Biochemist: The target is a DUF6966 domain-containing protein from Micromonosporaceae: MTRDGIRGGQQRVDVLLDRLTDAEERLHQLGDGHWANWLARDRARVAQGDAYGLEHLKQAFGGMGSINDAYPQDDGAIGATLADIHRLAAQLLADHQAADGPGVHRSPPR

The starting nanobody, numbered sequentially along its chain, is: QVQLVESGGGLVQVGGSLRLSCVVSGSDVSLDFIGWYRQAPGKRREMVADILGDDYILYAGSVKGRFTISRDNAKKTSYLQMNNVKPEDTGVYYCRLRDGDIYWGQGTQVTVSS

In silico complex, binder last:
């Protein structure tokens, strides 16, 4: 395994911010201020390095009444962009979750 | 072969400051993806601050603006500056390094008292 796969964290944030900007513009053009404002708030937090922005962004996605209910993945460019946003946010959060830590496991590696 | 050792923990008054250090040993180790995590009693371990590359640092919302992560590549050391500490900052603080694999230190206790 190369270190290049790990170096992608900042690049994924940069792509996420670009996708959010694109989605916000499209949503404003469609007259959807609710979702455009939701994404804009989370983009600002993510841009400042605030992980709550990623957590709150994921809350936009899911079942009935969600952003992906309003704009499904097969709904043209906006649907595809929102699917990318969801995937990137989930990947970033998963990369920063602590699964098993040394505080639970006291044995040092040998 | 990679080892991480935290230090600098201890007792600190509410509103006070404390600086934690994490020294990384091992050849050809990059600190590009070094971070700090903490675990309070009875809670899951959570991210505090993570460096995700050259220019981007991700902080937990509860510490943003109060804590600052930094690194000194020549000394192979990461620092966590904790300012304006609160009782909820009490816990064991661990450094984590991602460099092909994930490496953890053994932790340093921080206790915030009034």
């Amino acid at each position: 395994m190369t270190r290049d796969g790990i170096r992608g964290g900042q690049q994924r944030v940069d792509v996420l911010l670009d996708r959010l900007t694109d989605a916000e513009e499209r949503l404003h053009q469609l007259g959807d201020g609710h979702w455009a404002n939701w994404l804009a708030r989370d983009r600002a937090r993510v841009a400042q390095g605030d992980a709550y922005g990623l957590e709150h962004l994921k809350q936009a996605f899911g079942g009935m009444g969600s952003i992906n209910d309003a704009y499904p993945q097969d709904d043209g460019a906006i649907g595809a962009t929102l699917a990318d946003i969801h995937r990137l946010a989930a990947q970033l959060l998963a990369d920063h979750q602590a699964a098993d830590g040394p505080g639970v496991h006291r044995s040092p590696p040998r | 072969q990679v080892q991480l050792v935290e230090s600098g923990g201890g007792l600190v008054q509410v509103g006070g400051s404390l600086r934690l250090s994490c020294v990384v040993s091992g050849s050809d180790v990059s600190l590009d993806f070094i971070g700090w995590y903490r675990q309070a009693p009875g809670k899951r371990r959570e991210m505090v601050a993570d460096i995700l590359g050259d220019d981007y640092i991700l902080y937990a919302g509860s510490v943003k603006g109060r804590f600052t992560i930094s690194r000194d590549n020549a000394k192979k050391t990461s620092y966590l500056q904790m300012n304006n500490v609160k009782p909820e900052d009490t816990g064991v603080y661990y450094c984590r390094l991602r460099d092909g694999d994930i490496y953890w230190g053994q932790g340093t206790q921080v206790t915030v008292s009034s």

Structural biologist: Every structure and binding outcome here is computed, with nothing measured.

Biochemist: What happens with Phe33Trp in the binder's CDR1 and Tyr56Val in CDR2?

Structural biologist: That mutant is predicted to bind much more weakly, with no reliable pose. In the parent sequence, Phe33 rests on target Ile6, while Tyr56 lies against target Gln10, Val13 and Gly49 and hydrogen-bonds to the Val46 backbone. Valine lacks that reach and hydroxyl, but the bulkier tryptophan could also be responsible.

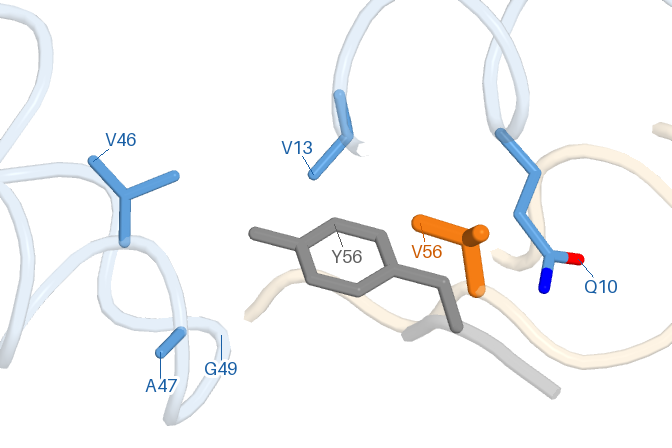
Tyr56Val, overlaid on the parent's pose near target Gln10, Val13 and Val46, with the old side chain gray, the new orange and target residues blue. Dashes in these pictures mark polar contacts in a single prediction; some don't hold up in repeat predictions, and the text doesn't count them.

Biochemist: And Leu58Phe, also in CDR2?

Structural biologist: It is predicted to bind far more weakly and has no dependable pose. Leu58 nestles against target Gly49, Ala51, Leu54 and His96. Phenylalanine is hydrophobic too, so its larger, rigid ring probably fits this patch poorly.

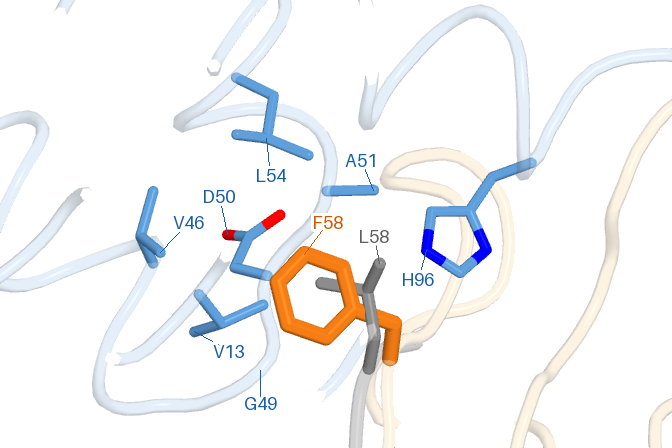
Leu58Phe near target Gly49, Ala51, Leu54 and His96.

Biochemist: What about Asp54Ser with Tyr56Phe?

Structural biologist: Binding is predicted to be much weaker, and the pose becomes uncertain. Binder Asp54 bonds to target Gln10 through its backbone, which serine could also do. Phenylalanine lacks the hydroxyl that reaches the target's Val46 backbone, a plausible cause, although the replacements aren't separated.

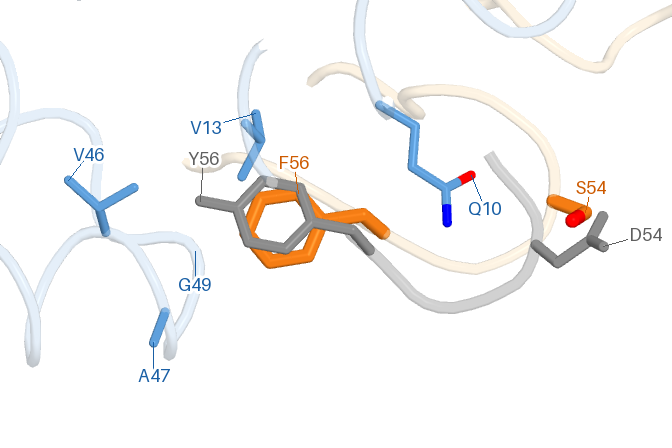
Tyr56Phe and Asp54Ser near target Gln10, Val13 and Val46.

Biochemist: How do Asp99Leu and Gly100Tyr in CDR3 fare?

Structural biologist: This mutant is predicted to bind more tightly and becomes the parent sequence. Neither original residue holds a steady contact, whereas both new ones graze target Ile6. Added nonpolar surface may suit that hydrophobic side chain, but such light contacts explain little, and neither replacement can take the credit alone.

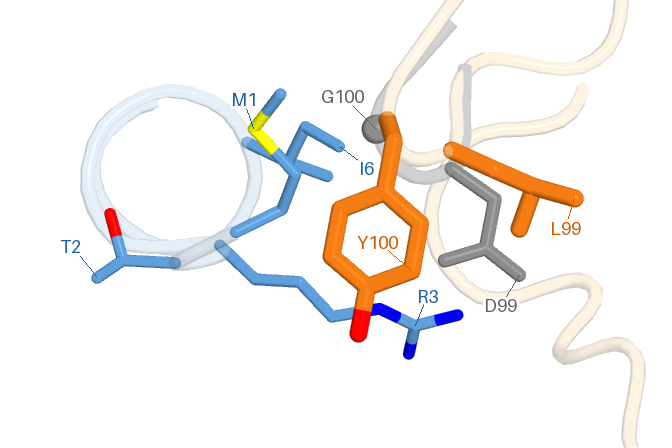
Asp99Leu and Gly100Tyr near target Met1, Thr2, Arg3 and Ile6.

Biochemist: What does Phe33Leu do?

Structural biologist: It is predicted to bind more tightly, so it is carried forward. In the current parent, Phe33 lies against target Ile6 and Arg7; leucine keeps only Ile6. A smaller, more flexible side chain may sit more comfortably beside this target loop, though the contacts don't account for the gain.

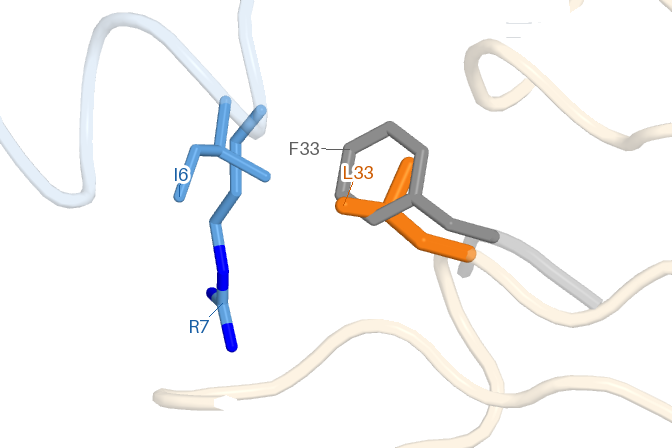
Phe33Leu near target Ile6 and Arg7.

Biochemist: And Leu52Phe together with Gly53Glu, in CDR2?

Structural biologist: The pair is predicted to bind far more weakly, without a trustworthy pose. Leu52 sits against target Gly9 and His96 and forms a backbone-to-backbone hydrogen bond with Gln10, which binder Gly53 just brushes. Extra bulk at either position could disturb that close approach.

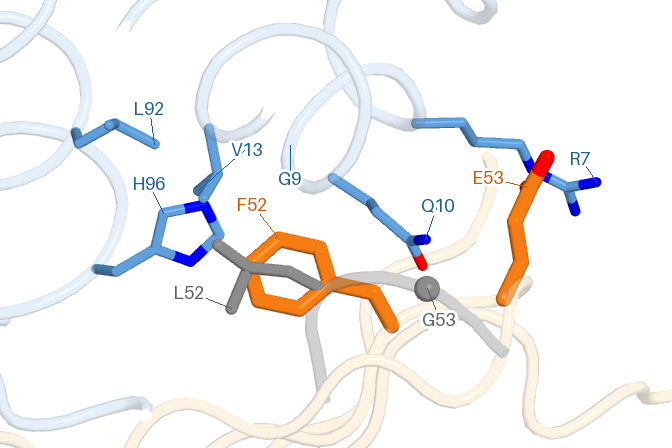
Leu52Phe and Gly53Glu, overlaid on the parent's pose near target Gly9, Gln10 and His96.

Biochemist: How about Tyr56Lys alone?

Structural biologist: Predicted binding is much weaker, and no convincing pose emerges. Tyrosine covers target Gln10, Val13, Val46 and Gly49 while bonding to the Val46 backbone. Lysine can donate hydrogen bonds, but a flexible, charged chain is probably a poor substitute for a ring against two valines.

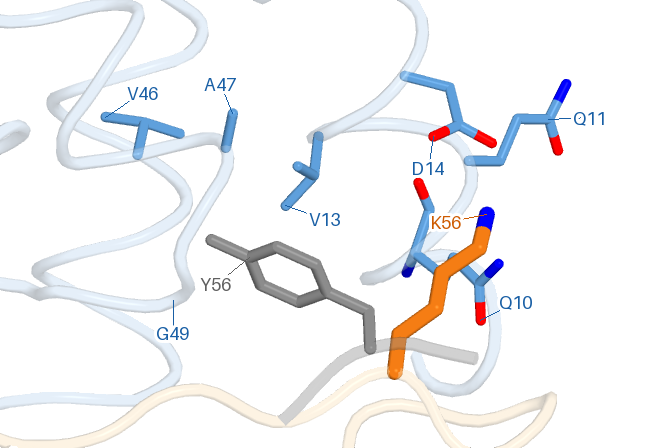
Tyr56Lys, overlaid on the parent's pose near target Gln10, Val13 and Val46.

Biochemist: What comes of Ser30Asn and Leu31Ile in CDR1?

Structural biologist: They are predicted to make the nanobody bind more tightly, and both join the parent sequence. Neither position touches the target steadily, before or after. The pose shifts, however, and binder Arg98 in CDR3 gains hydrogen bonds to the backbone of target Gly5 and Ile6. The benefit looks indirect, perhaps through loop shape.

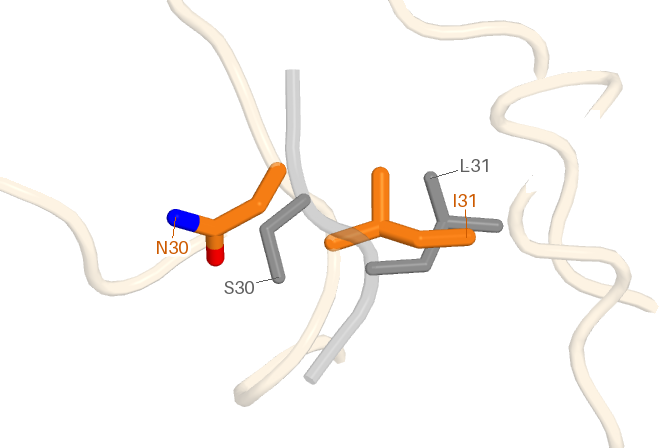
Ser30Asn and Leu31Ile, with no target residue close enough to be drawn.

Biochemist: What about Leu52Ile with Leu99Asp?

Structural biologist: That combination is predicted to bind much more weakly. Ile52 retains target Gly9, His96 and the backbone bond to Gln10, but stops packing against Gln10. Binder Asp99 grazes target Ile6 and no longer Arg7. Elsewhere, binder Leu33 gains contact with Ile6, but Tyr56 loses its backbone bond to Gln10 and Arg98 its bond to target Gly5. Either isoleucine's branching or the restored charge could be unsettling the fit.

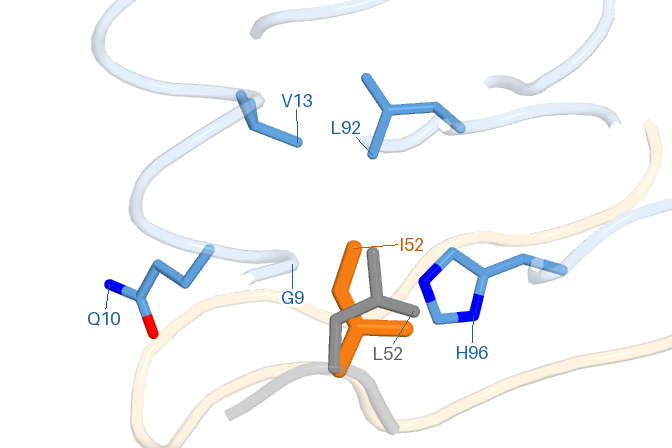
Leu52Ile near target Gly9, Gln10 and His96.

Biochemist: And Asp54Lys with Leu58Ile?

Structural biologist: This one is predicted to bind more weakly. Lys54 preserves the backbone bond to target Gln10, while Ile58 keeps target Gly49 and Ala51 but loses Leu54, suggesting that leucine's shape matters. Binder Arg98 trades its bond to the target's Asp95 backbone for a salt bridge with that residue, and nears the like-charged target Arg12. Binder Met47 also leaves target Gln97, so the cause is hard to assign.

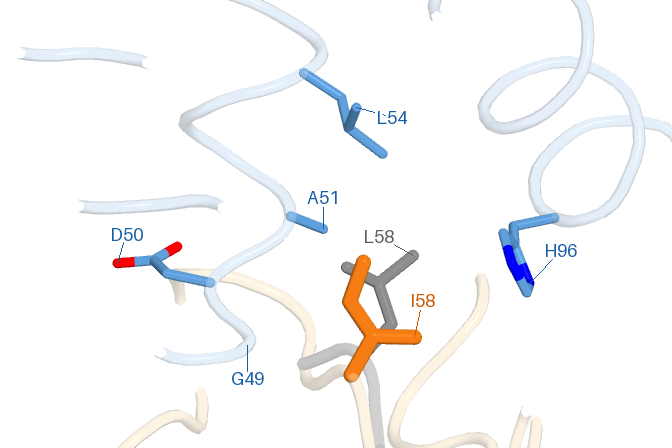
Leu58Ile near target Gly49, Ala51 and Leu54.

Biochemist: How does Tyr56His do?

Structural biologist: It is predicted to bind far more weakly, with no reliable pose. Histidine offers a ring and hydrogen bonding, but is shorter and more polar. It probably cannot both cover target Val13 and reach the Val46 backbone as tyrosine does.

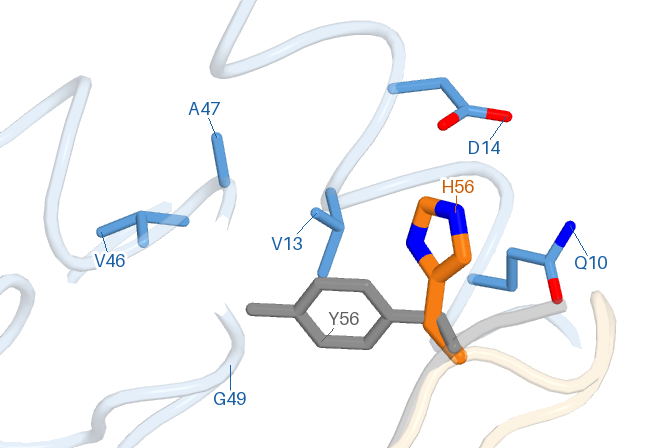
Tyr56His, overlaid on the parent's pose near target Gln10, Val13 and Val46.

Biochemist: What happens with Arg98Ser and Ile102Val in CDR3?

Structural biologist: The mutant is predicted to bind much more weakly, and its placement is uncertain. Arg98 bonds to the backbone of target Gly5, Ile6 and Asp95 and leans on Ile6 and His96, whereas binder Ile102 merely skims target Ile6 and His105. Serine is too short to span those sites, making it the likelier cause, though it isn't tested alone.

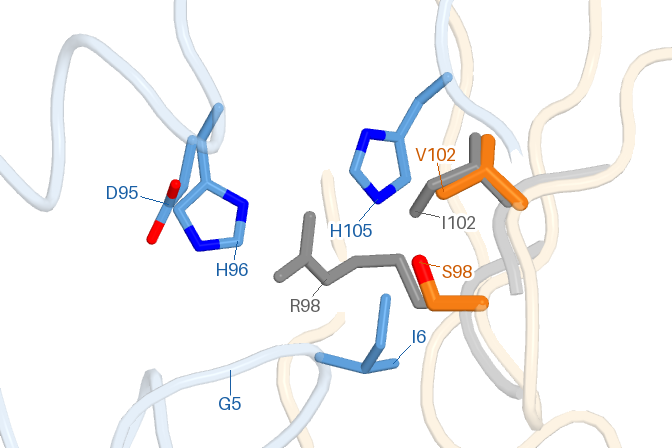
Arg98Ser and Ile102Val, overlaid on the parent's pose near target Gly5, Ile6 and Asp95.

Biochemist: And Leu52Met with Arg96Leu?

Structural biologist: Weaker binding is predicted. Met52 keeps target Gly9, His96 and the backbone bond to Gln10, but no longer packs against Gln10. In CDR3, leucine cannot make Arg96's hydrogen bond to the target's Asp95 backbone and has no steady contact. Binder Tyr56 also loses its backbone bond to Gln10, and Arg98 its bonds to target Gly5 and Ile6. Either replacement may contribute.

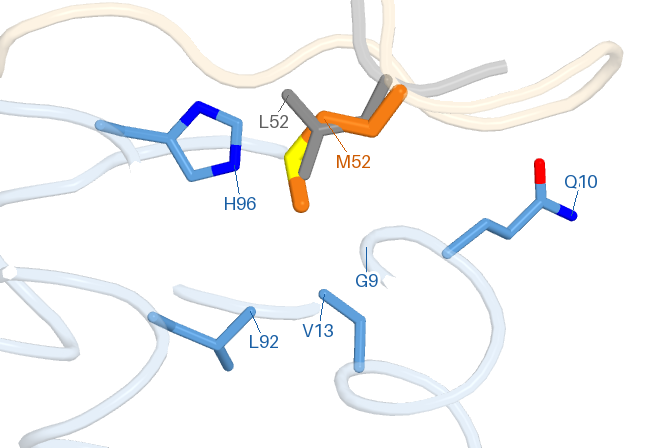
Leu52Met near target Gly9, Gln10 and His96.

Biochemist: What about Leu52Arg and Tyr59Ser?

Structural biologist: Together they are predicted to bind far more weakly, leaving no dependable pose. Arginine puts a long, charged chain where leucine fits against target Gly9, Gln10 and His96. Binder Tyr59 pairs its backbone with target Gly49 and Ala51, which serine could in principle maintain. That points toward the arginine without isolating it.

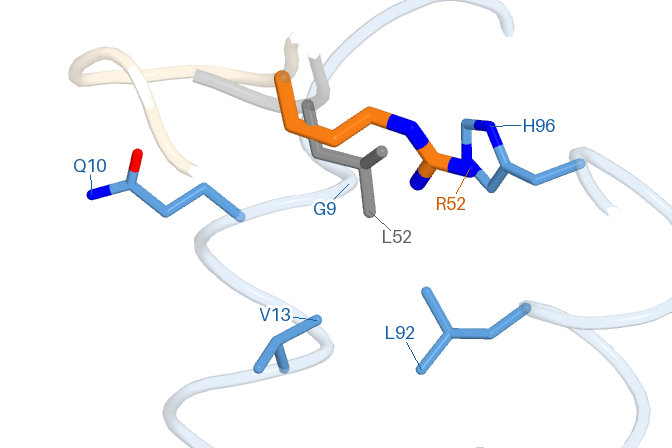
Leu52Arg, overlaid on the parent's pose near target Gly9, Gln10 and His96.

Biochemist: How does Gly53Leu fare by itself?

Structural biologist: It is predicted to bind much more weakly, with no convincing pose. Glycine only brushes target Gln10, but lies between binder Leu52 and Asp54, whose backbones both bond to it. The turn may need glycine's flexibility or have no room for a side chain, which also fits the earlier glutamate mutant.

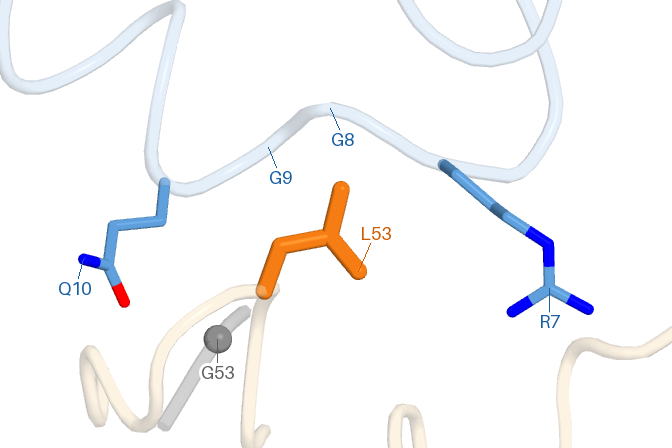
Gly53Leu, overlaid on the parent's pose near target Gly8, Gly9 and Gln10.

Biochemist: And Leu99Val with Asp101Arg?

Structural biologist: This mutant is predicted to bind more weakly. Val99 still grazes target Ile6 but loses Arg7, and Arg101 gives up aspartate's faint contacts with target Ile6 and His105. Positive charge may be unwelcome near the target's arginines, but these marginal contacts don't settle it.

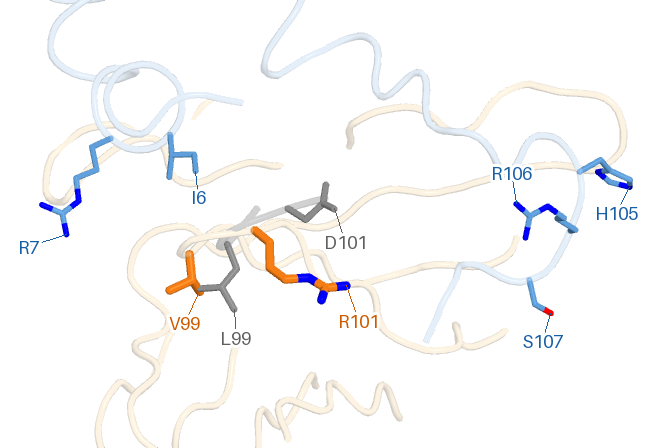
Leu99Val and Asp101Arg near target Ile6, Arg7 and His105.

Biochemist: Which design comes out best overall?

Structural biologist: The one carrying Ser30Asn, Leu31Ile, Phe33Leu, Asp99Leu and Gly100Tyr, which has a confidently modelled interface and is predicted to bind much more tightly than the start: QVQLVESGGGLVQVGGSLRLSCVVSGSDVNIDLIGWYRQAPGKRREMVADILGDDYILYAGSVKGRFTISRDNAKKTSYLQMNNVKPEDTGVYYCRLRLYDIYWGQGTQVTVSS

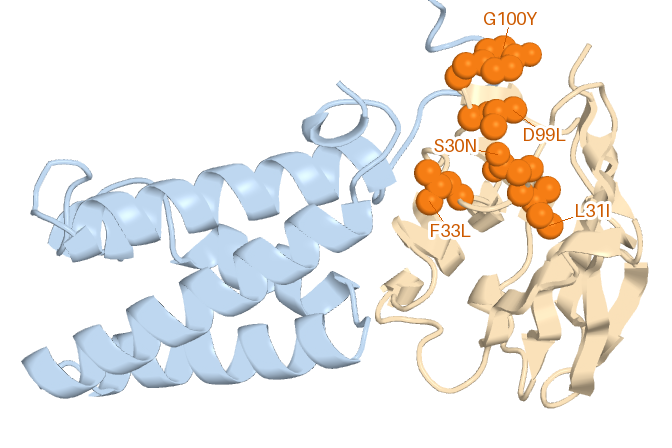
The final complex, with the target pale blue, the binder pale orange and side chains differing from the start as orange spheres.

Biochemist: So what does this target want from a binder?

Structural biologist: The predictions favor an intact CDR2, with backbone hydrogen bonds to target Gln10, Gly49 and Ala51. Binder position 56 prefers tyrosine, for its ring against target Val13 and its hydroxyl toward the Val46 backbone. Position 53 prefers glycine. Leucine suits 58 and apparently 52, although the latter never changes alone.

In CDR3, the predictions favor arginines at 96 and 98, long donors that reach the target's backbone at Asp95 and, for Arg98, at Gly5 and Ile6. Binder Tyr37 and Asp50 hydrogen-bond to target His96, though neither is varied.

The predicted gains come at the edges: leucine at binder position 33, the Leu99 and Tyr100 pair near target Ile6, and the indirectly acting Asn30 and Ile31 pair. Avoid added bulk or charge in the CDR2 core, shortening those arginines, and assuming that a similar side chain will fit, since even conservative replacements in CDR2 accompany weaker predicted binding.